A nanobody against a (2Fe-2S) ferredoxin

The target was a (2Fe-2S) ferredoxin from Gammaproteobacteria: MPKPVRHVLVCSQNRPLNHPRGACAHHGAAAVAQKFSEVFQARNLWATYLLTQTACIGPCNLGPNIIVYPEGVMYNSVKPEDVEEIIDSHLIGGTPVERLLAPASVW

The starting nanobody, numbered sequentially along its chain, was: QVQLVESGGGLVQAGGSLRLSCAASGRTISDYTMAWFRQAPGKEREFVAAVNRYGHPLYADSVKGRFTISRDNAKNTVFLQMNSLKPEDTAVYYCAAAKDPDRYDREDSYDYWGQGTQVTVSS

Co-folded model of the target and the binder:
């Protein structure tokens, strides 16, 4: 299979409530992951891009967290309504969505 | 359903500037990705620039830094500001539109096309 143009990793880690590391699942990661999947299916994006759900990718307290390769950029606190902008501007258009970027202290 | 009409083409000296306009009608373009392609005689149509519904542009390497795509959704119009023009920029320029394309730089991603406007850059 050809290498995807871009690969988005969506953290869906769950942990017990009040766990010191938190969990993306406590901040709506399932809804974000579902929105990514729905858009990928509706727009036939699987041929060109790759979507993967992951365990912890670091700052679950700031979740839902997203990393996009090859740029290696992380987004924090992503909401379902942000998903299409990430897809259009970053995955397809190649430019990260600045307002969602993790702070330099985190990534 | 979407009609696109380009204007602003013409003859210009190398190093000069032109601004192309693409007026859309039939539907608002606010949810569309808008693009410019060009075709020189005897060559295939090639991607120039696109701008998505969020205002984010993508440029072909050959025009990056010289051309600027923009959109005015209130006027239902897309522009291509072309600076530092070269003879190799000579072509018919086409405006194109698509809703939710999976690739911005592919001709086959676009559903609606204008008739084109000629740009000629003399040395």
């Amino acid at each position: 299979m050809p290498k995807p143009v871009r690969h988005v990793l969506v953290c869906s880690q769950n942990r017990p409530l009040n766990h010191p590391r938190g969990a993306c699942a406590h901040h709506g990661a399932a809804a974000v992951a579902q929105k990514f999947s729905e858009v990928f299916q509706a727009r036939n994006l699987w041929a060109t891009y790759l979507l993967t759900q992951t365990a912890c990718i670091g700052p679950c307290n700031l979740g839902p967290n997203i990393i996009v390769y090859p740029e290696g950029v992380m987004y924090n606190s992503v909401k379902p309504e942000d998903v299409e902008e990430i897809i259009d501007s970053h995955l397809i258009g190649g430019t990260p969505v600045e307002r969602l970027l993790a702070p330099a202290s985190v990534w | 359903q979407v009609q696109l009409v380009e204007s602003g083409g013409g003859l210009v000296q190398a190093g000069g500037s032109l601004r192309l306009s693409c007026a859309a009608s039939g539907r608002t373009i606010s949810d569309y990705t808008m693009a410019w392609f060009r075709q020189a005689p005897g060559k295939e149509r090639e991607f120039v620039a696109a701008v998505n519904r969020y205002g984010h542009p993508l440029y072909a390497d050959s025009v990056k830094g010289r051309f600027t795509i923009s959109r005015d959704n209130a006027k239902n119009t897309v522009f291509l500001q072309m600076n530092s023009l070269k003879p190799e920029d000579t072509a018919v320029y086409y405006c194109a539109a698509a809703k939710d394309p999976d690739r911005y730089d592919r001709e086959d991603s676009y559903d609606y096309w204008g008739q084109g406007t000629q740009v000629t850059v003399s040395s």

Every structure and outcome described here was computed, not measured.

In the first step, P101R/R103Y/Y104W was predicted to make the binder far less sticky toward the target. In the starting CDR3 loop, the backbone of Pro101 hydrogen-bonded to target Arg43, while Arg103 grazed target Val5, Thr48, Tyr49 and Ile92. Binder Tyr104 hydrogen-bonded to the backbone of target Asp88 and lay against Ile92 and Gly93. The variant could not be placed reliably, and no single change could be blamed.

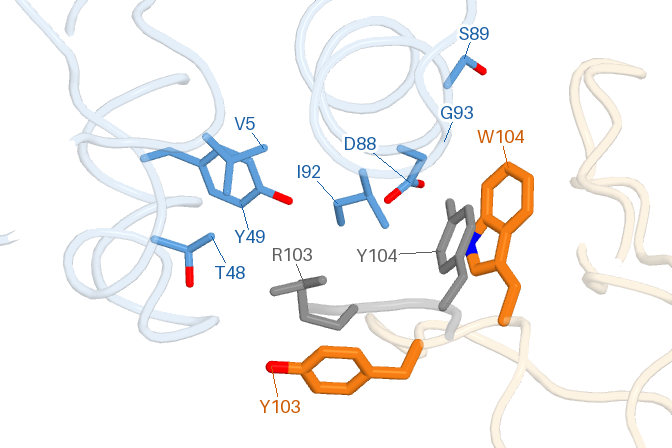
Y104W and R103Y are shown near target Tyr49, Asp88 and Ile92, with old side chains gray, new ones orange and target residues blue. In every panel, a dashed line is a polar contact in that particular model; the text follows the consensus of the predictions, so the two can differ.

For Y54S/D100G/Y104H, the takeaway was that predicted binding deteriorated sharply. Tyr54 in CDR2 had rested on target Glu84, Glu85 and Asp88, hydrogen-bonding to the Glu85 backbone, and binder Asp100 had leaned on target Arg43. All three replacements were smaller, so lost packing may explain why no clear binding mode emerged.

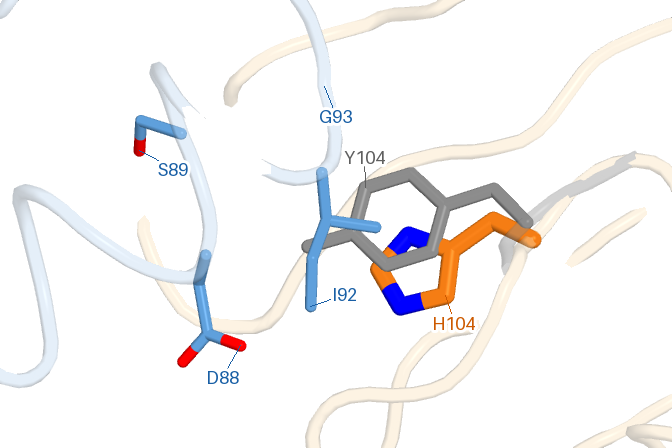
Y104H is overlaid on the earlier pose beside target Asp88, Ser89, Ile92 and Gly93.

With R53Y/H56W/Y104H, binding was expected to fall far below that of the current lead, still the starting design. Arg53 in CDR2 had formed salt bridges with target Glu84 and Asp88, despite the nearby positive Arg43, and binder His56 had touched target Ser89. Losing a charge suited to this acidic helix plausibly hurt, although the other changes confounded that reading.

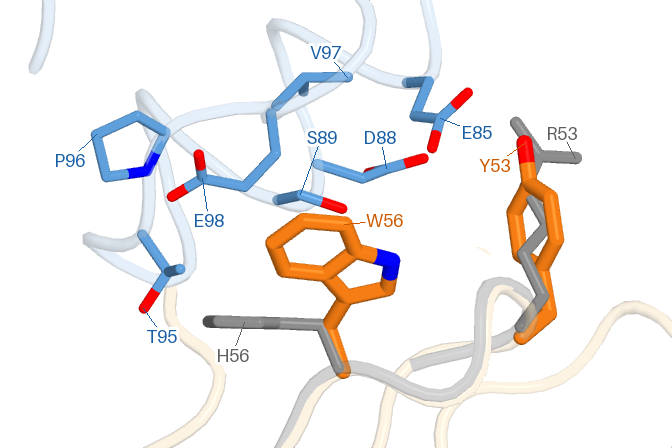
H56W and R53Y are overlaid on the earlier pose near target Glu85, Asp88 and Ser89.

Assessed alone, R103L was predicted to underperform the current lead. The binder's arginine had only brushed the target, and the leucine variant had no dependable placement. Such light contacts did not explain the loss.

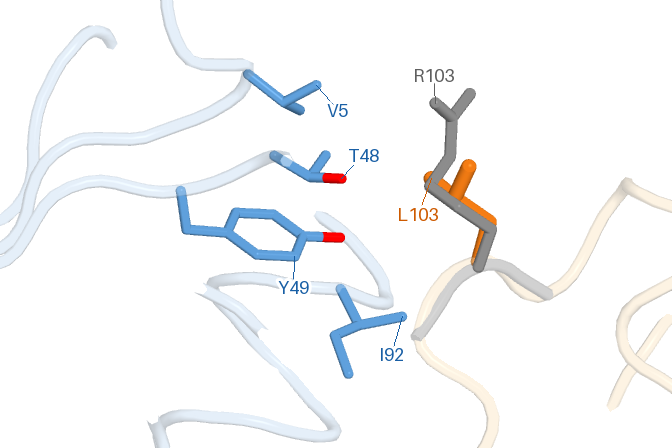
R103L is shown with target Val5, Thr48, Tyr49 and Ile92.

Y104T rendered the modelled binder far less sticky. Threonine retains a hydroxyl but is probably too short to reach the backbone of target Asp88, and it has no ring to spread over Ile92 and Gly93. This step showed that position 104 mattered in its own right.

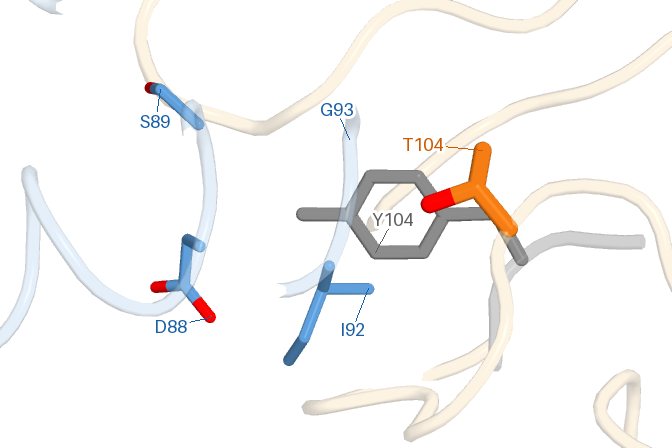
Y104T is shown with target Asp88, Ser89, Ile92 and Gly93.

The verdict on D102I was that predicted binding improved, and the variant became the current lead. This CDR3 position kept its backbone hydrogen bond to target Tyr49, while the new side chain settled against target Asn44 and Leu45. A branched hydrocarbon probably suited this partly nonpolar loop better than a carboxylate, which is costly to strip of water.

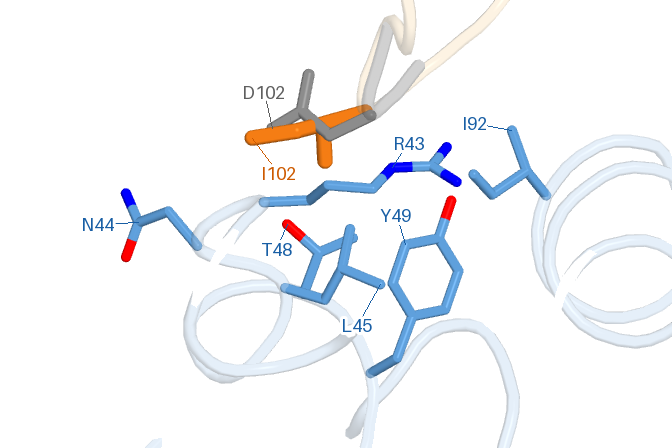
D102I is shown among target Asn44, Leu45, Thr48 and Tyr49.

Once H56S/R103L/D108S was added, binding was expected to increase over the current lead, and all three changes were carried forward. Binder Ser56 still touched target Ser89 but lacked the hydrogen bond that His56 made in the D102I design. Binder Leu103 skimmed the same residues as the arginine had, and position 108 had no persistent contact before or after. A salt bridge between binder Asp100 and target Arg43 also disappeared. These contacts did not account for the gain. Since R103L alone had been unfavorable, either its effect depended on context or the accompanying changes outweighed it.

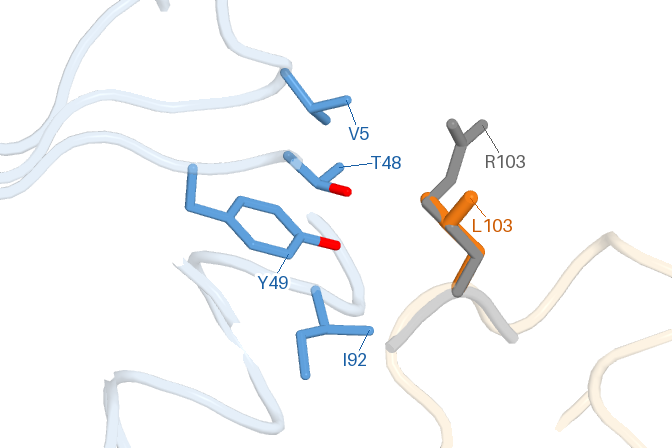
R103L is drawn beside target Val5, Thr48, Tyr49 and Ile92.

On assessment, L58I/L103F/Y104D was predicted to trail the current lead by a wide margin. Binder Leu58, in CDR2, had only grazed target Gly93, and binder Leu103 was also lightly engaged. The likelier cause was exchanging the ring at 104 for a negative charge near target Asp88, though no reliable structure was available to support this.

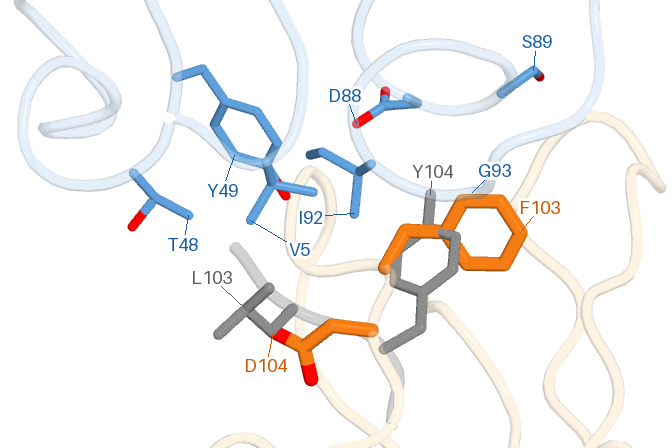
Y104D and L103F are overlaid on the earlier pose near target Tyr49, Asp88 and Ile92.

N52D left the binder far less sticky in the prediction. Asn52 in CDR2 had hydrogen-bonded to target Ser89. Aspartate has nearly the same shape, but it lacks the amide's hydrogen-bond donor and would bring negative charge toward an already acidic helix. Either difference could explain the result.

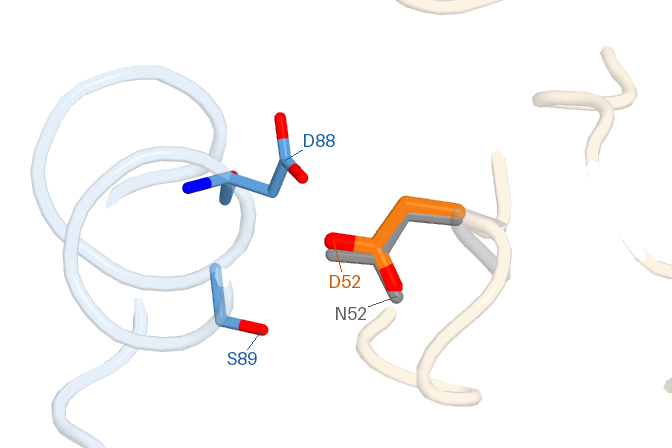
N52D is overlaid on the earlier pose beside target Asp88 and Ser89.

For I102P/L103Y/Y104F, the upshot was a steep deterioration in computed binding. Binder Ile102 had nestled against target Leu45, Thr48 and Tyr49, with a backbone hydrogen bond to Tyr49. Proline constrains the backbone and removes its amide hydrogen, tyrosine adds bulk at 103, and phenylalanine lacks the hydroxyl at 104. Any of these might have unsettled CDR3.

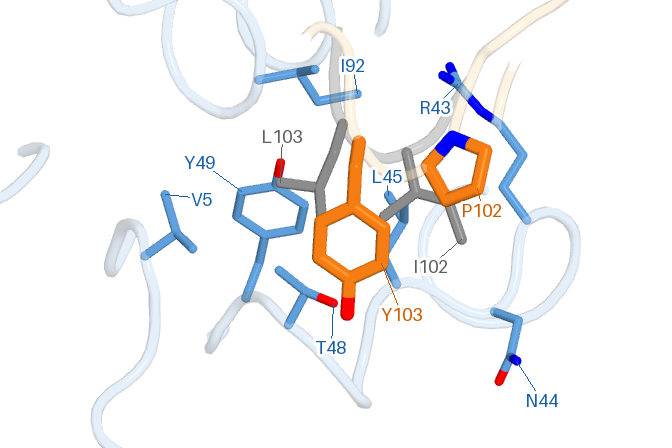
I102P and L103Y are overlaid on the earlier pose near target Leu45, Thr48 and Tyr49.

With Y54L/L103V/Y104Q, binding was expected to decrease greatly relative to the current lead. Besides shortening residue 103, this step removed two binder rings, one lying on target Glu84, Glu85 and Asp88, the other on Ile92 and Gly93. Leucine and glutamine presumably could not supply the same broad, flat surfaces.

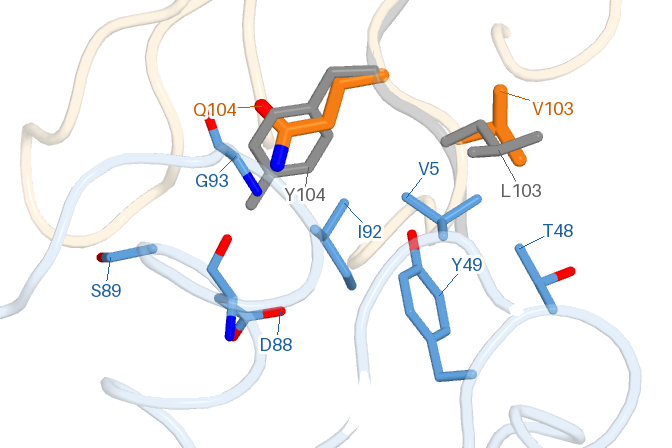
Y104Q and L103V are overlaid on the earlier pose near target Thr48, Asp88 and Ile92.

When S56F/L58N/Y104M was assessed, the modelled binder greatly underperformed the current lead. Phenylalanine may have crowded target Ser89, asparagine altered a marginal contact with Gly93, and methionine could not reproduce the tyrosine's hydrogen bond to target Asp88. The variant's position was uncertain, and these effects could not be separated.

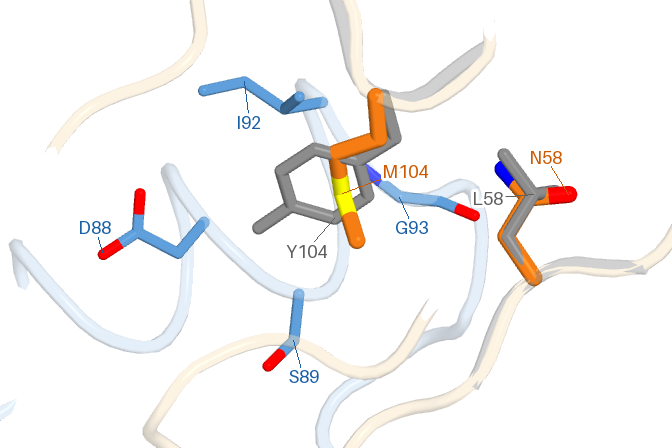
Y104M and L58N are overlaid on the earlier pose beside target Asp88, Ile92 and Gly93.

Y104H, now on its own, was predicted to make the binder much less sticky. Histidine is aromatic and can form hydrogen bonds, but it is shorter and more polar than tyrosine. The site seemed to need tyrosine's reach to engage both the backbone of target Asp88 and the surface of Ile92 and Gly93.

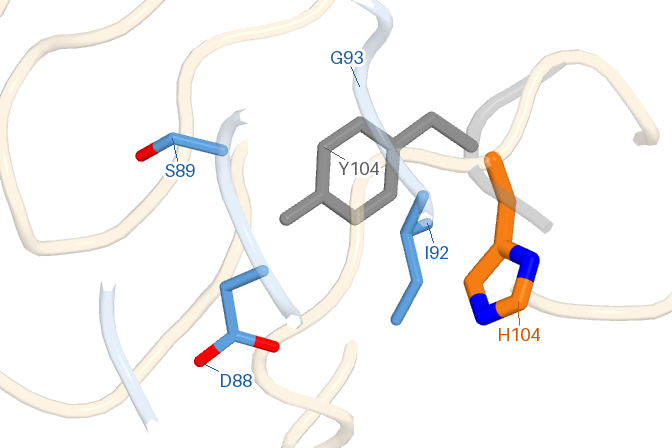
Y104H is laid onto the earlier pose with target Asp88, Ser89, Ile92 and Gly93.

The takeaway for L58S/D100K/D105G was that predicted binding improved, and this variant became the current lead. Where leucine had scarcely met target Gly93, binder Ser58 sat against it and hydrogen-bonded to its backbone. Binder Asp100 had lain close to the like charge of target Asp88. Its replacement, Lys100, kept the packing against target Arg43, added a backbone hydrogen bond to it, and formed a salt bridge with target Glu84. Binder position 105 made no lasting contact in either form, and Ile102 lost its contact with target Thr48. Better charge matching and the new hydrogen bonds were plausible causes, but no change was tested alone.

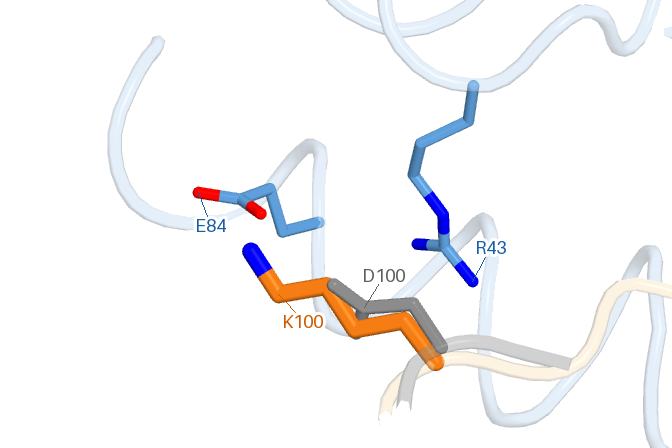
D100K is shown with target Arg43 and Glu84.

Once P57L/S58N/Y104K was introduced, binding was expected to drop far below that of the current lead. The backbone of Pro57 in CDR2 had hydrogen-bonded to target Thr95, next to the bond from binder Ser58 to target Gly93. Both may have been disturbed, although losing binder Tyr104 could have been enough.

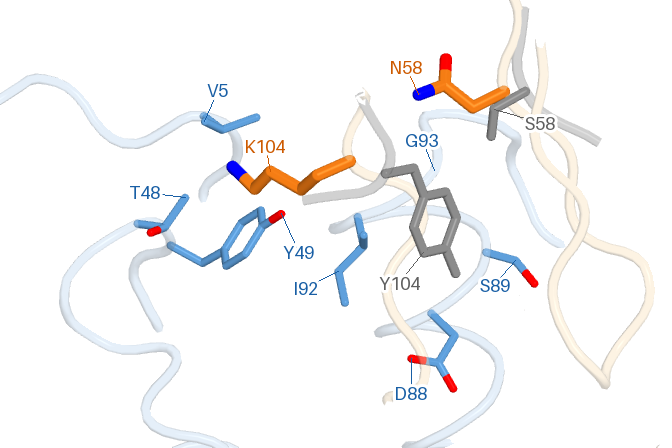
Y104K and S58N are overlaid on the earlier pose near target Asp88, Ile92 and Gly93.

Assessed in turn, D31E/S56I/I102A fell far short of the current lead in predicted binding. Asp31 in CDR1 had no stable contact with the target. Isoleucine at 56 may have been too bulky beside target Ser89, while alanine at 102 would offer little surface to target Leu45. Without a dependable structure, both explanations remained tentative.

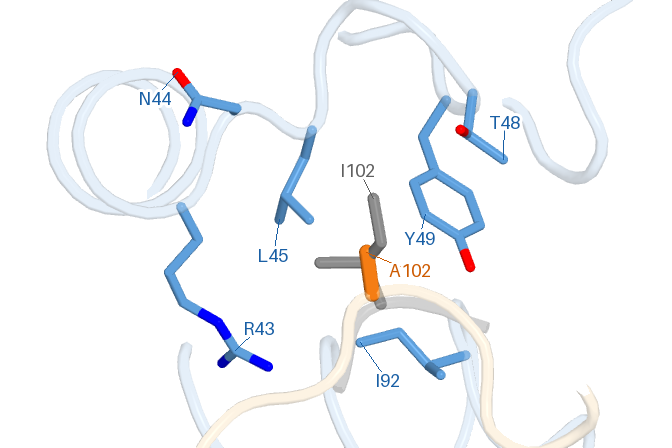
I102A is shown among target Asn44, Leu45, Thr48 and Tyr49.

The best design overall carried H56S/L58S/D100K/D102I/R103L/D105G/D108S. It was predicted to bind far better than the starting nanobody, with moderate confidence in the modelled interface. Its sequence was: QVQLVESGGGLVQAGGSLRLSCAASGRTISDYTMAWFRQAPGKEREFVAAVNRYGSPSYADSVKGRFTISRDNAKNTVFLQMNSLKPEDTAVYYCAAAKKPILYGRESSYDYWGQGTQVTVSS

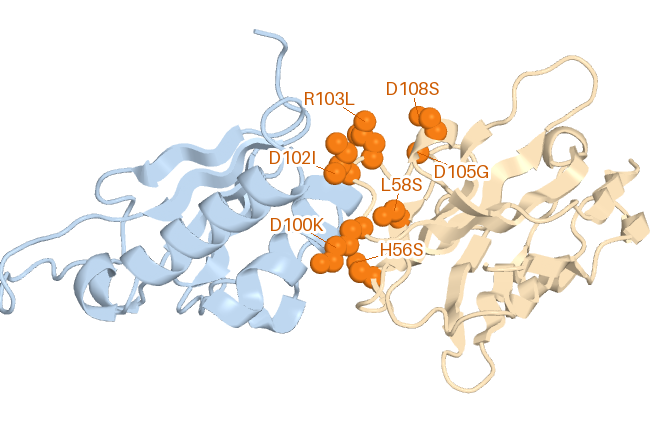
The whole final complex is shown with the target pale blue, the binder pale orange and side chains that differ from the start as orange spheres.

Taken together, the predictions favored a binder whose CDR2 and CDR3 covered the target's acidic helix from Glu84 to Gly93 and the neighboring stretch from Arg43 to Tyr49. The clearest preferences in the binder, each supported by single changes, were tyrosine at 104 for packing and hydrogen bonding, a neutral amide at 52 facing target Ser89, and hydrophobic isoleucine at 102 against target Leu45. Evidence from combined changes also favored positive side chains at 53 and 100 near target Glu84, an aromatic ring at 54, and small polar residues at 56 and 58 flanking Pro57. Leucine at 103, which finally rested on target Thr48, was favorable only as part of a combination. The predictions argued against replacing binder Tyr104 or placing negative charge at 52 and, less certainly, against bulk at 56 and alanine or proline at 102.